The target is a DNA-binding MarR family transcriptional regulator from Spirosomataceae.

Target sequence: MQKISNTFFYQLEKTVKTYRQYFQAQMKTHGFDITLDQWLILNTILDYPNASQTEIAEKVFKDKASITRIIELLIKNEYLTREGHPTHGRMFQFQLTPKGLKTIEQLNQLVPKFRENALAGTASENIEVSQSLMQIIVENCKRE

Starting minibinder: MSDSENATPAEREYARWYLRVLIRWAEKHGDHGLAALLKRLLEHGSARVNMDVVRAVLEYDRAQ

This is the structural model for those sequences.
């Protein structure tokens, strides 16, 4: 019988939590004071400017109440602004400010290095197999 | 967003509106140099607002 710490899903959770802590520390080391969740939300809005808060929450794996609080902090700290579009006001609720756009562009130029360091010593074929495995598991867990 | 050569009328309208939002933000914060630069982008009809704004902001910051 395998110890819980050696089981696949235990190791997967440890990997995700370790990577999130690493990524957060890398941003701080490079002089950025946003959290990983804030980085994810800003990128999600950049990629999907008409996404609802529910859609944003799904893409960053948090509940809607948490997303609301984080977005309010991003607005307070001037990474985001909220302006209603004159004819599509319920769409396009949030916009990255010039500060937000600059921050994300600078960080996203560093992110490949963060990922390269985290993947050091791995083979690309194993990464591809792992991605396929994770996709299958996600699909299995979503079935009714 | 599509590039400017393939942008739809709706995408161009969104880009112009977003630039106006950013211009108001810059003026509210007293950054009239950035506001003037963004106004020039609006006049040229940029459909790739995120990329053009980032480029403009980075170039402006280097000049300061």
């Amino acid at each position: 019988m395998q110890k819980i710490s050696n089981t696949f899903f235990y190791q997967l959770e440890k990997t995700v939590k370790t990577y999130r802590q690493y990524f957060q520390a890398q941003m701080k080391t490079h002089g950025f004071d946003i959290t990983l969740d804030q980085w994810l939300i800003l990128n999600t809005i950049l990629d999907y400017p008409n996404a609802s808060q529910t859609e944003i929450a799904e893409k960053v794996f948090k509940d809607k109440a948490s997303i609301t609080r984080i977005i309010e902090l991003l607005i307070k700290n001037e990474y985001l602004t909220r302006e209603g579009h004159p004819t599509h006001g319920r769409m396009f609720q949030f916009q990255l400010t010039p500060k937000g756009l600059k921050t994300i562009e600078q960080l996203n130029q560093l992110v490949p290095k963060f990922r390269e360091n985290a993947l050091a010593g791995t083979a690309s074929e194993n990464i591809e197999v792992s991605q396929s495995l994770m996709q299958i598991i996600v699909e299995n867990c979503k079935r009714e | 967003m599509s590039d400017s050569e393939n942008a739809t009328p709706a995408e161009r309208e969104y880009a112009r509106w977003y630039l106006r939002v950013l211009i108001r933000w810059a003026e509210k914060h007293g950054d009239h140099g950035l506001a003037a630069l963004l106004k020039r982008l609006l006049e040229h009809g940029s459909a790739r607002v995120n990329m053009d704004v980032v480029r403009a902001v980075l170039e402006y910051d280097r000049a300061q």

All structures and binding outcomes here are in silico predictions from a model's assessment of the interface, not measurements.

## Candidate 1

Problem: The starting minibinder serves as the parent sequence, meaning the best design so far. How does it respond to the swaps W17F/V53F, in helices 2 and 4?

Solution: The candidate is predicted to bind far worse. Binder W17 lies against target E83, H85, P86, F92 and Q95; the smaller phenylalanine gains G84 but loses F92. Binder positions 53 and 54 both lose touch with target L101, suggesting that a ring at 53 disturbs the fit of helix 4.

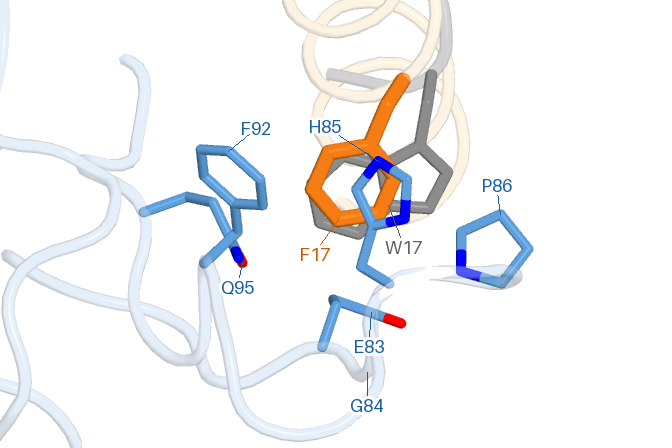
W17F is shown with the old side chain in gray, the new in orange, and target residues including E83, H85 and F92 in blue. Each close-up shows one of several predicted models, with close polar atoms joined by dashes; only those that persist from model to model count as bonds in the text.

## Candidate 2

Problem: What follows from E13D/Y18F/D61F, in helices 2 and 4?

Solution: It greatly underperforms in silico, and the binder cannot be placed reliably. The swaps shorten a side chain that grazes target H85, remove the hydroxyl that bonds to the backbone of target L96, and give up a salt bridge to target K102. Their effects cannot be separated here.

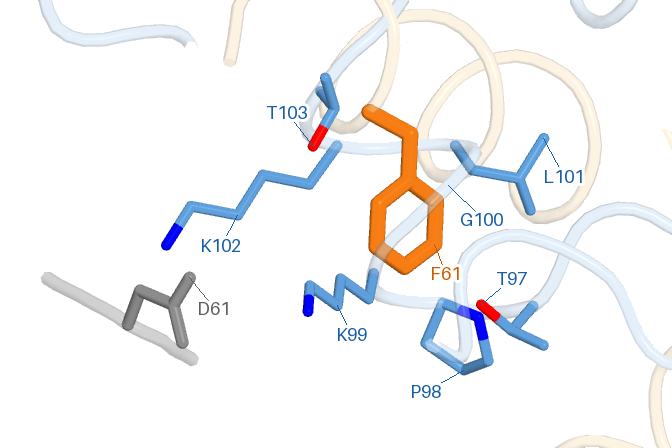
D61F is overlaid on the parent's pose near target P98 and K102.

## Candidate 3

Problem: How does Y18I/L22F, within helix 2, compare with the parent sequence?

Solution: Predicted binding is much worse, with no dependable pose. Isoleucine cannot reproduce the hydrogen bond from binder Y18 to target L96, and phenylalanine may crowd the spot where binder L22 meets target T97 and P98.

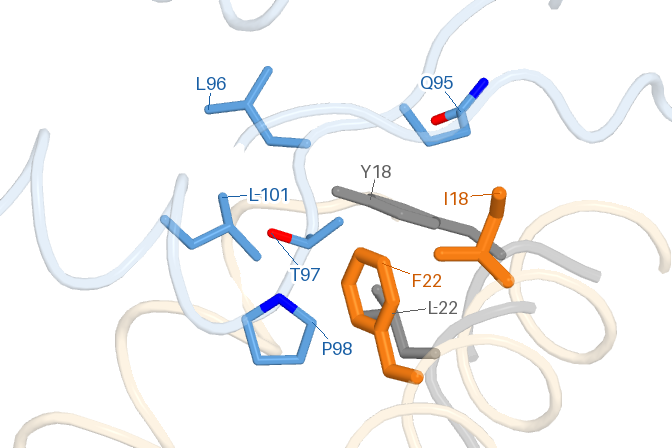
Y18I/L22F appears beside target Q95, L96, T97 and P98.

## Candidate 4

Problem: What does R24G/L34I do in helices 2 and 3?

Solution: The pair underperforms by a wide margin in silico, leaving the complex uncertain. Glycine removes the salt bridge from binder R24 to target E83 and tends to loosen helices. Isoleucine branches nearer the backbone than leucine, which could alter the fit against target P98.

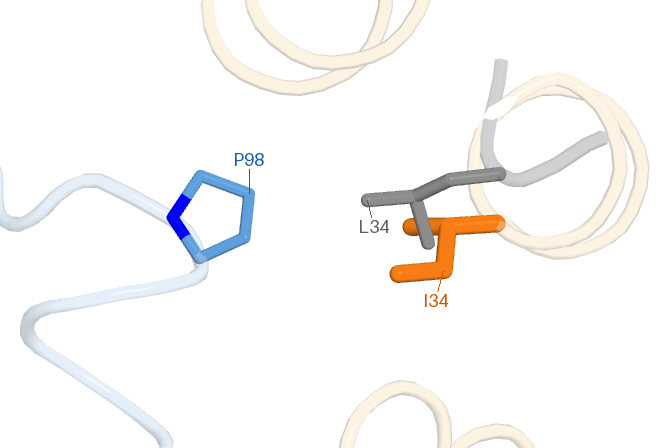
L34I is drawn next to target P98.

## Candidate 5

Problem: How does the binder fare with E13A/N50H, in helices 2 and 4?

Solution: It is predicted to bind far worse, and its placement is unresolved. In the parent sequence, E13 only brushes target H85, while N50 rests against target L46 and L101. These contacts do not readily explain so large a drop.

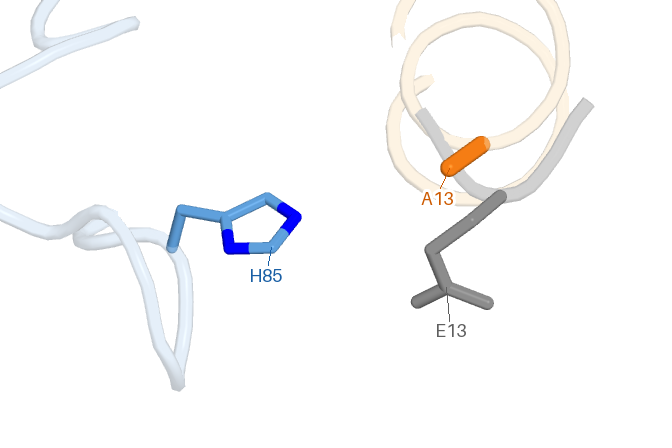
E13A is superimposed on the parent's pose beside target H85.

## Candidate 6

Problem: What happens with R24H in helix 2 and V57A in helix 4?

Solution: This candidate falls far behind in silico and has no trustworthy pose. Histidine, short and mostly neutral, is probably a poor substitute in the salt bridge to target E83. Alanine also offers less surface where binder V57 touches target K102.

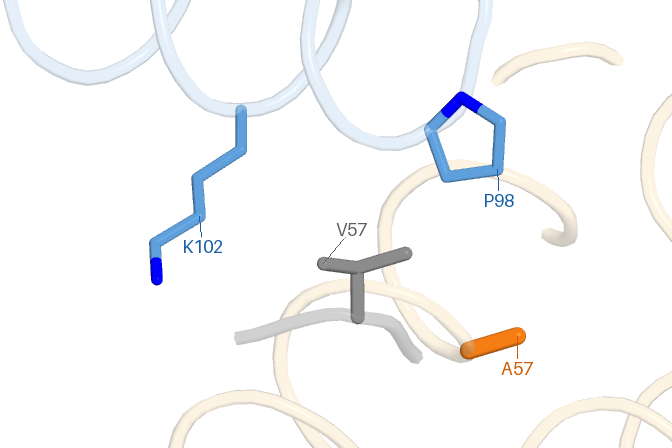
V57A is laid onto the parent's pose near target P98 and K102.

## Candidate 7

Problem: What is the effect of L22I/H29T/V57L, across helices 2 and 4?

Solution: Much worse binding is predicted, without a settled arrangement. Threonine may be too short to keep the hydrogen bond from binder H29 to target E78. The other swaps stay hydrophobic but change the shapes presented to target T97, P98 and K102.

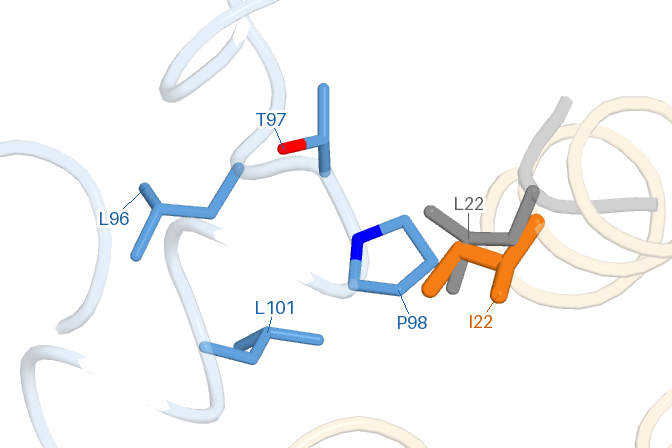
L22I is shown with target T97 and P98.

## Candidate 8

Problem: How do helices 2 and 4 respond to Y18E/L58N?

Solution: The candidate heavily underperforms in silico, and its pose is doubtful. Binder Y18 lies along target Q95 and bonds to L96, while binder L58 leans on target K102. Smaller polar replacements probably sacrifice packing, since even lysine has a hydrocarbon stem to cover.

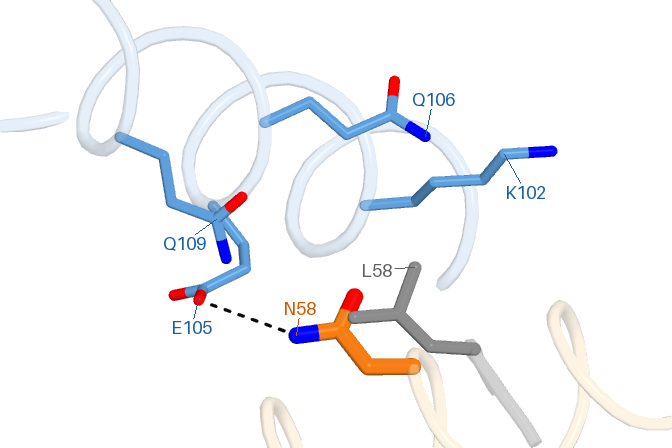
L58N appears near target K102 and E105.

## Candidate 9

Problem: Where does R24K/L58M, in helices 2 and 4, stand against the parent sequence?

Solution: It is predicted to bind worse. Binder K24 keeps the salt bridge to target E83, and binder M58 retains target K102 while also reaching E105. With these contacts preserved, the cause of the decline is unclear.

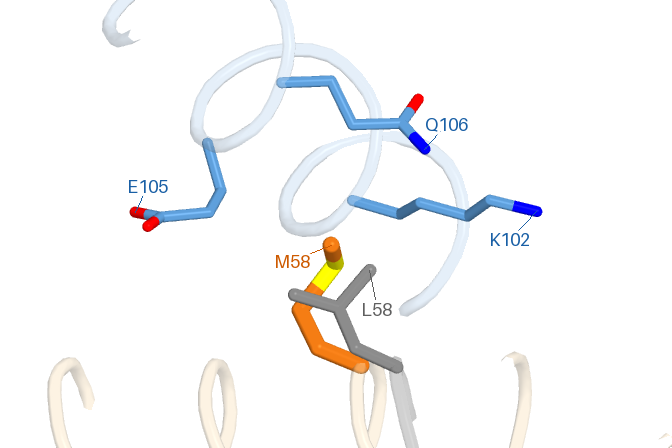
L58M is drawn with target K102, E105 and Q106.

## Candidate 10

Problem: What comes of W17M in helix 2 together with V54R in helix 4?

Solution: Predicted binding is far worse, and no reliable complex emerges. Methionine lacks the flat ring that binder W17 sets against the target loop around H85 and P86. Arginine brings length and charge to a site beside target L101, which may suit it poorly despite nearby target E105.

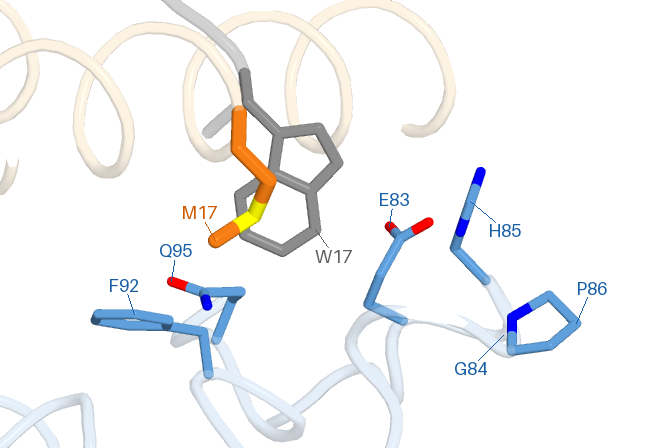
W17M is shown among target E83, H85, P86 and F92.

## Candidate 11

Problem: How does V21Y/V54Y, with a tyrosine in each of helices 2 and 4, perform?

Solution: It underperforms sharply in silico, with uncertain positioning. Binder V21 sits against target E83, and binder V54 against target L101 and E105. One or both sites may lack room for a large ring.

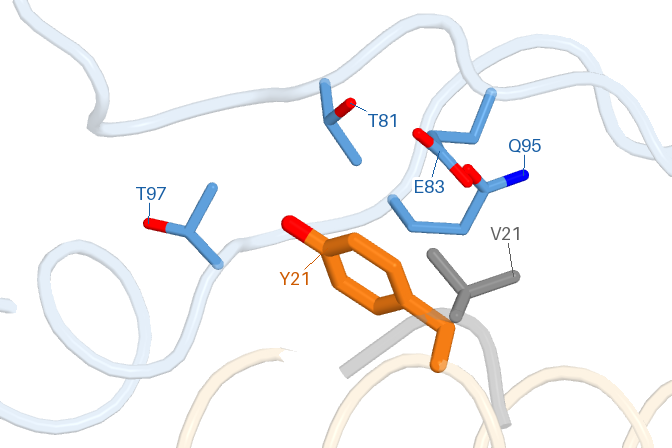
V21Y appears beside target T81, E83 and Q95.

## Candidate 12

Problem: What does W25V/N50F/V57L bring to helices 2 and 4?

Solution: The candidate is predicted to bind much worse and finds no convincing placement. Valine is unlikely to cover target T97 and P98 as binder W25 does. The larger side chains at 50 and 57, facing target L46, L101 and K102, could also contribute.

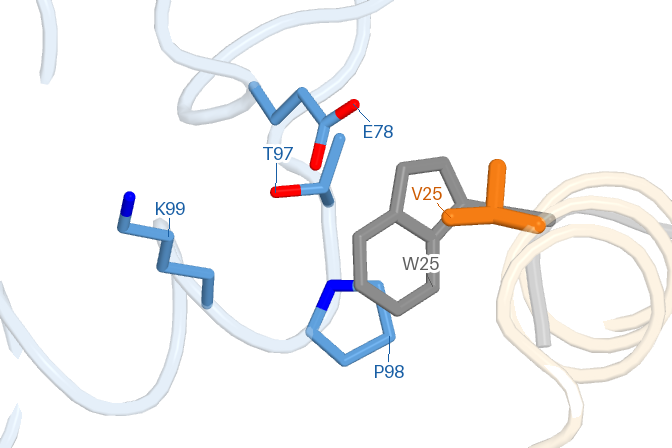
W25V is drawn near target E78, T97 and P98.

## Candidate 13

Problem: What happens when helix 2 carries E13K/L22V?

Solution: In silico, it greatly underperforms, and the binding geometry is unclear. Lysine reverses a charge near target H85, while valine may fall short of target T97 and P98, which binder L22 reaches.

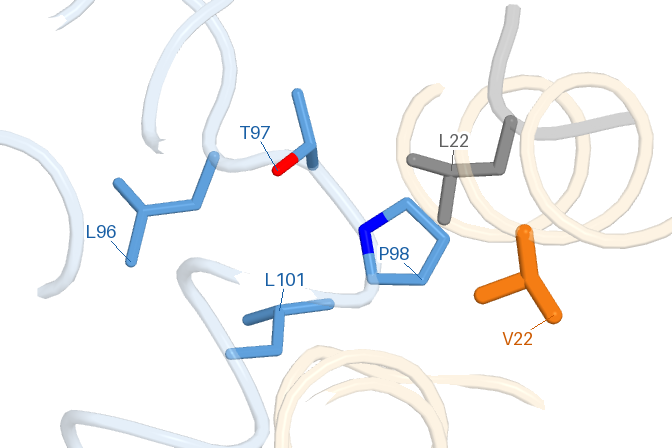
L22V is overlaid on the parent's pose by target T97 and P98.

## Candidate 14

Problem: How does Y18N/L22F/D61A, in helices 2 and 4, compare?

Solution: It is predicted to bind far worse, with no firm pose. The binder gives up its tyrosine at target Q95 and L96, adds bulk at target T97 and P98, and loses the charge paired with target K102. Any of these could matter.

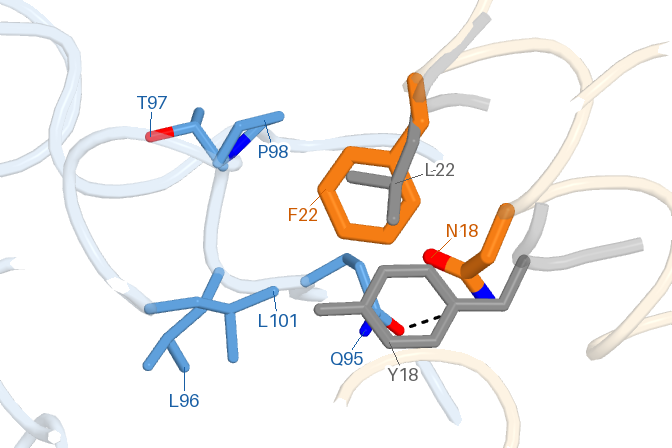
Y18N/L22F is shown alongside target Q95, L96, T97 and P98.

## Candidate 15

Problem: What results from Y18F/H29Y, both in helix 2?

Solution: The pair strongly underperforms in silico and cannot be positioned with confidence. Phenylalanine keeps the ring at 18 but lacks the hydroxyl for target L96, and tyrosine may be too long to copy the bond from binder H29 to target E78. Lost hydrogen bonding is a plausible cause.

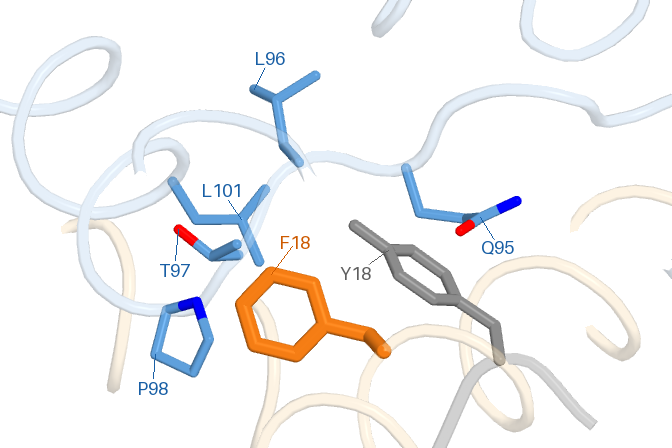
Y18F is superimposed on the parent's pose near target Q95 and L96.

## Candidate 16

Problem: How does the binder fare with Y14F/D61F, in helices 2 and 4?

Solution: It is predicted to bind better, and both swaps enter the parent sequence. Binder F14 keeps the tyrosine's contact with target F92 and adds H88. Binder F61 forfeits the salt bridge but still lies against target K102 and now reaches P98, so added packing may outweigh the lost charge pair.

Elsewhere, binder E13 settles against target H85, binder W17 trades target Q95 for G84, and binder H29 loses its packing against target E78. Neither swap can be credited alone, though candidate 2 now looks more likely to have suffered from its other swaps than from D61F.

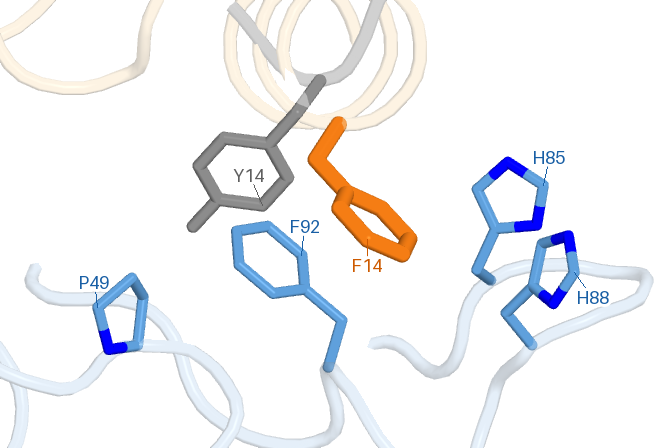
Y14F appears with target P49, H85, H88 and F92.

## Candidate 17

Problem: What does Y18F/V54S, in helices 2 and 4, do to the new parent sequence?

Solution: Predicted binding becomes much worse, and the pose is unreliable. The hydroxyl that bonds to target L96 is again missing. Small, polar serine is also likely to cover target L46 and L101 less well than binder V54 does.

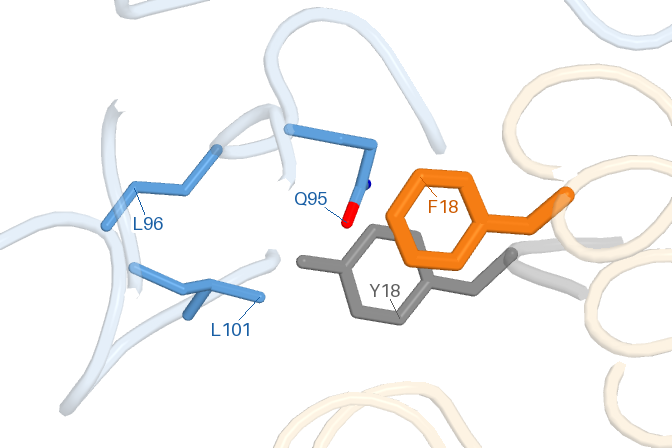
Y18F is drawn beside target Q95, L96 and L101.

## Candidate 18

Problem: What follows from Y18I/L22H/R24H, all along helix 2?

Solution: The candidate underperforms severely in silico, without a credible complex. In the parent sequence, these positions supply the hydrogen bond to target L96, a hydrophobic contact with P98 and the salt bridge to E83. The replacements probably weaken or remove each.

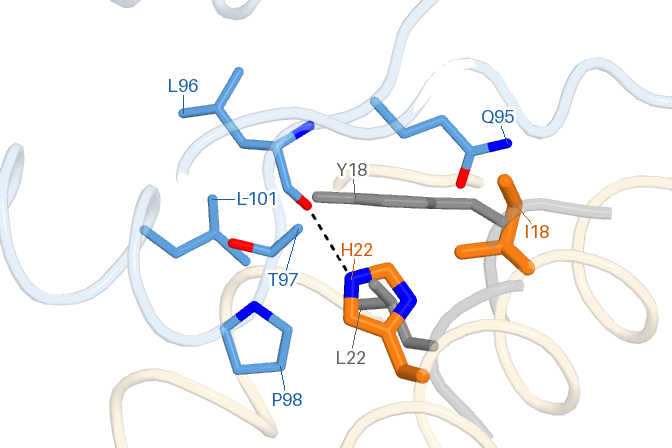
Y18I/L22H is shown near target Q95, L96 and P98.

## Candidate 19

Problem: How does W17F/N50F/M51R, in helices 2 and 4, perform?

Solution: It outperforms the parent sequence in silico, and all three swaps are kept. Binder N50 only skims target P49 and F92, whereas F50 nestles against both and L46, plausibly filling a hydrophobic patch. Binder F17 loses tryptophan's hydrogen bond to the backbone of target E83, but stays against E83 through P86 and adds F92. Position 51 has no consistent target contact before or after.

W17F and N50F also occur in candidates 1 and 12, respectively, so the outcome appears to depend on the surrounding sequence. No single swap can claim the gain.

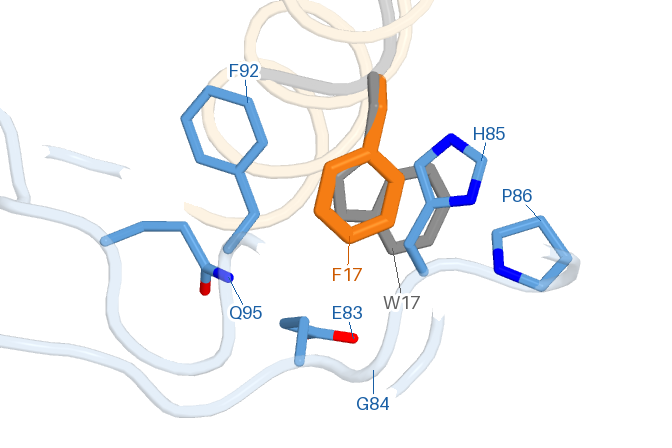
W17F appears among target E83, G84, H85, P86 and F92.

## The resulting design

Candidate 19 is the best overall. It carries Y14F/W17F/N50F/M51R/D61F and is predicted to bind far better than the starting minibinder, with a confidently modelled interface.

Final sequence: MSDSENATPAEREFARFYLRVLIRWAEKHGDHGLAALLKRLLEHGSARVFRDVVRAVLEYFRAQ

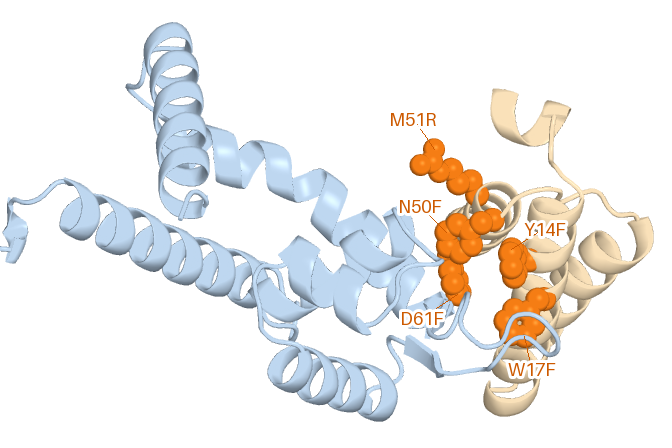
The whole complex shows the target in pale blue and the binder in pale orange, with side chains that differ from the start as orange spheres.

## What the predictions favor

Every candidate combines swaps, so preferences at single positions are inferences. The predictions favor aromatic rings at selected sites: binder F14 and F17 against the target loop residues from E83 to F92, binder F50 against target L46, P49 and F92, and binder F61 over target P98 and K102. Binder L22, W25 and L34 give target P98 further hydrophobic cover, while the aliphatic V54, V57 and L58 of the binder gather around target L101.

The favored polar contacts are a tyrosine at 18 for the backbone of target L96, an arginine at 24 for target E83, and a histidine at 29 for target E78. In the final model, binder E13 also hydrogen-bonds to target H85, and binder R62 forms a salt bridge with target E105.

The predictions argue against replacing binder Y18, L22, R24, V54 or V57, since every candidate that does so underperforms, even with similar side chains. They also give no support to large rings at 21 or 53, or to shrinking W25. Added aromatic packing appears to help when it extends an interface whose existing anchors stay in place.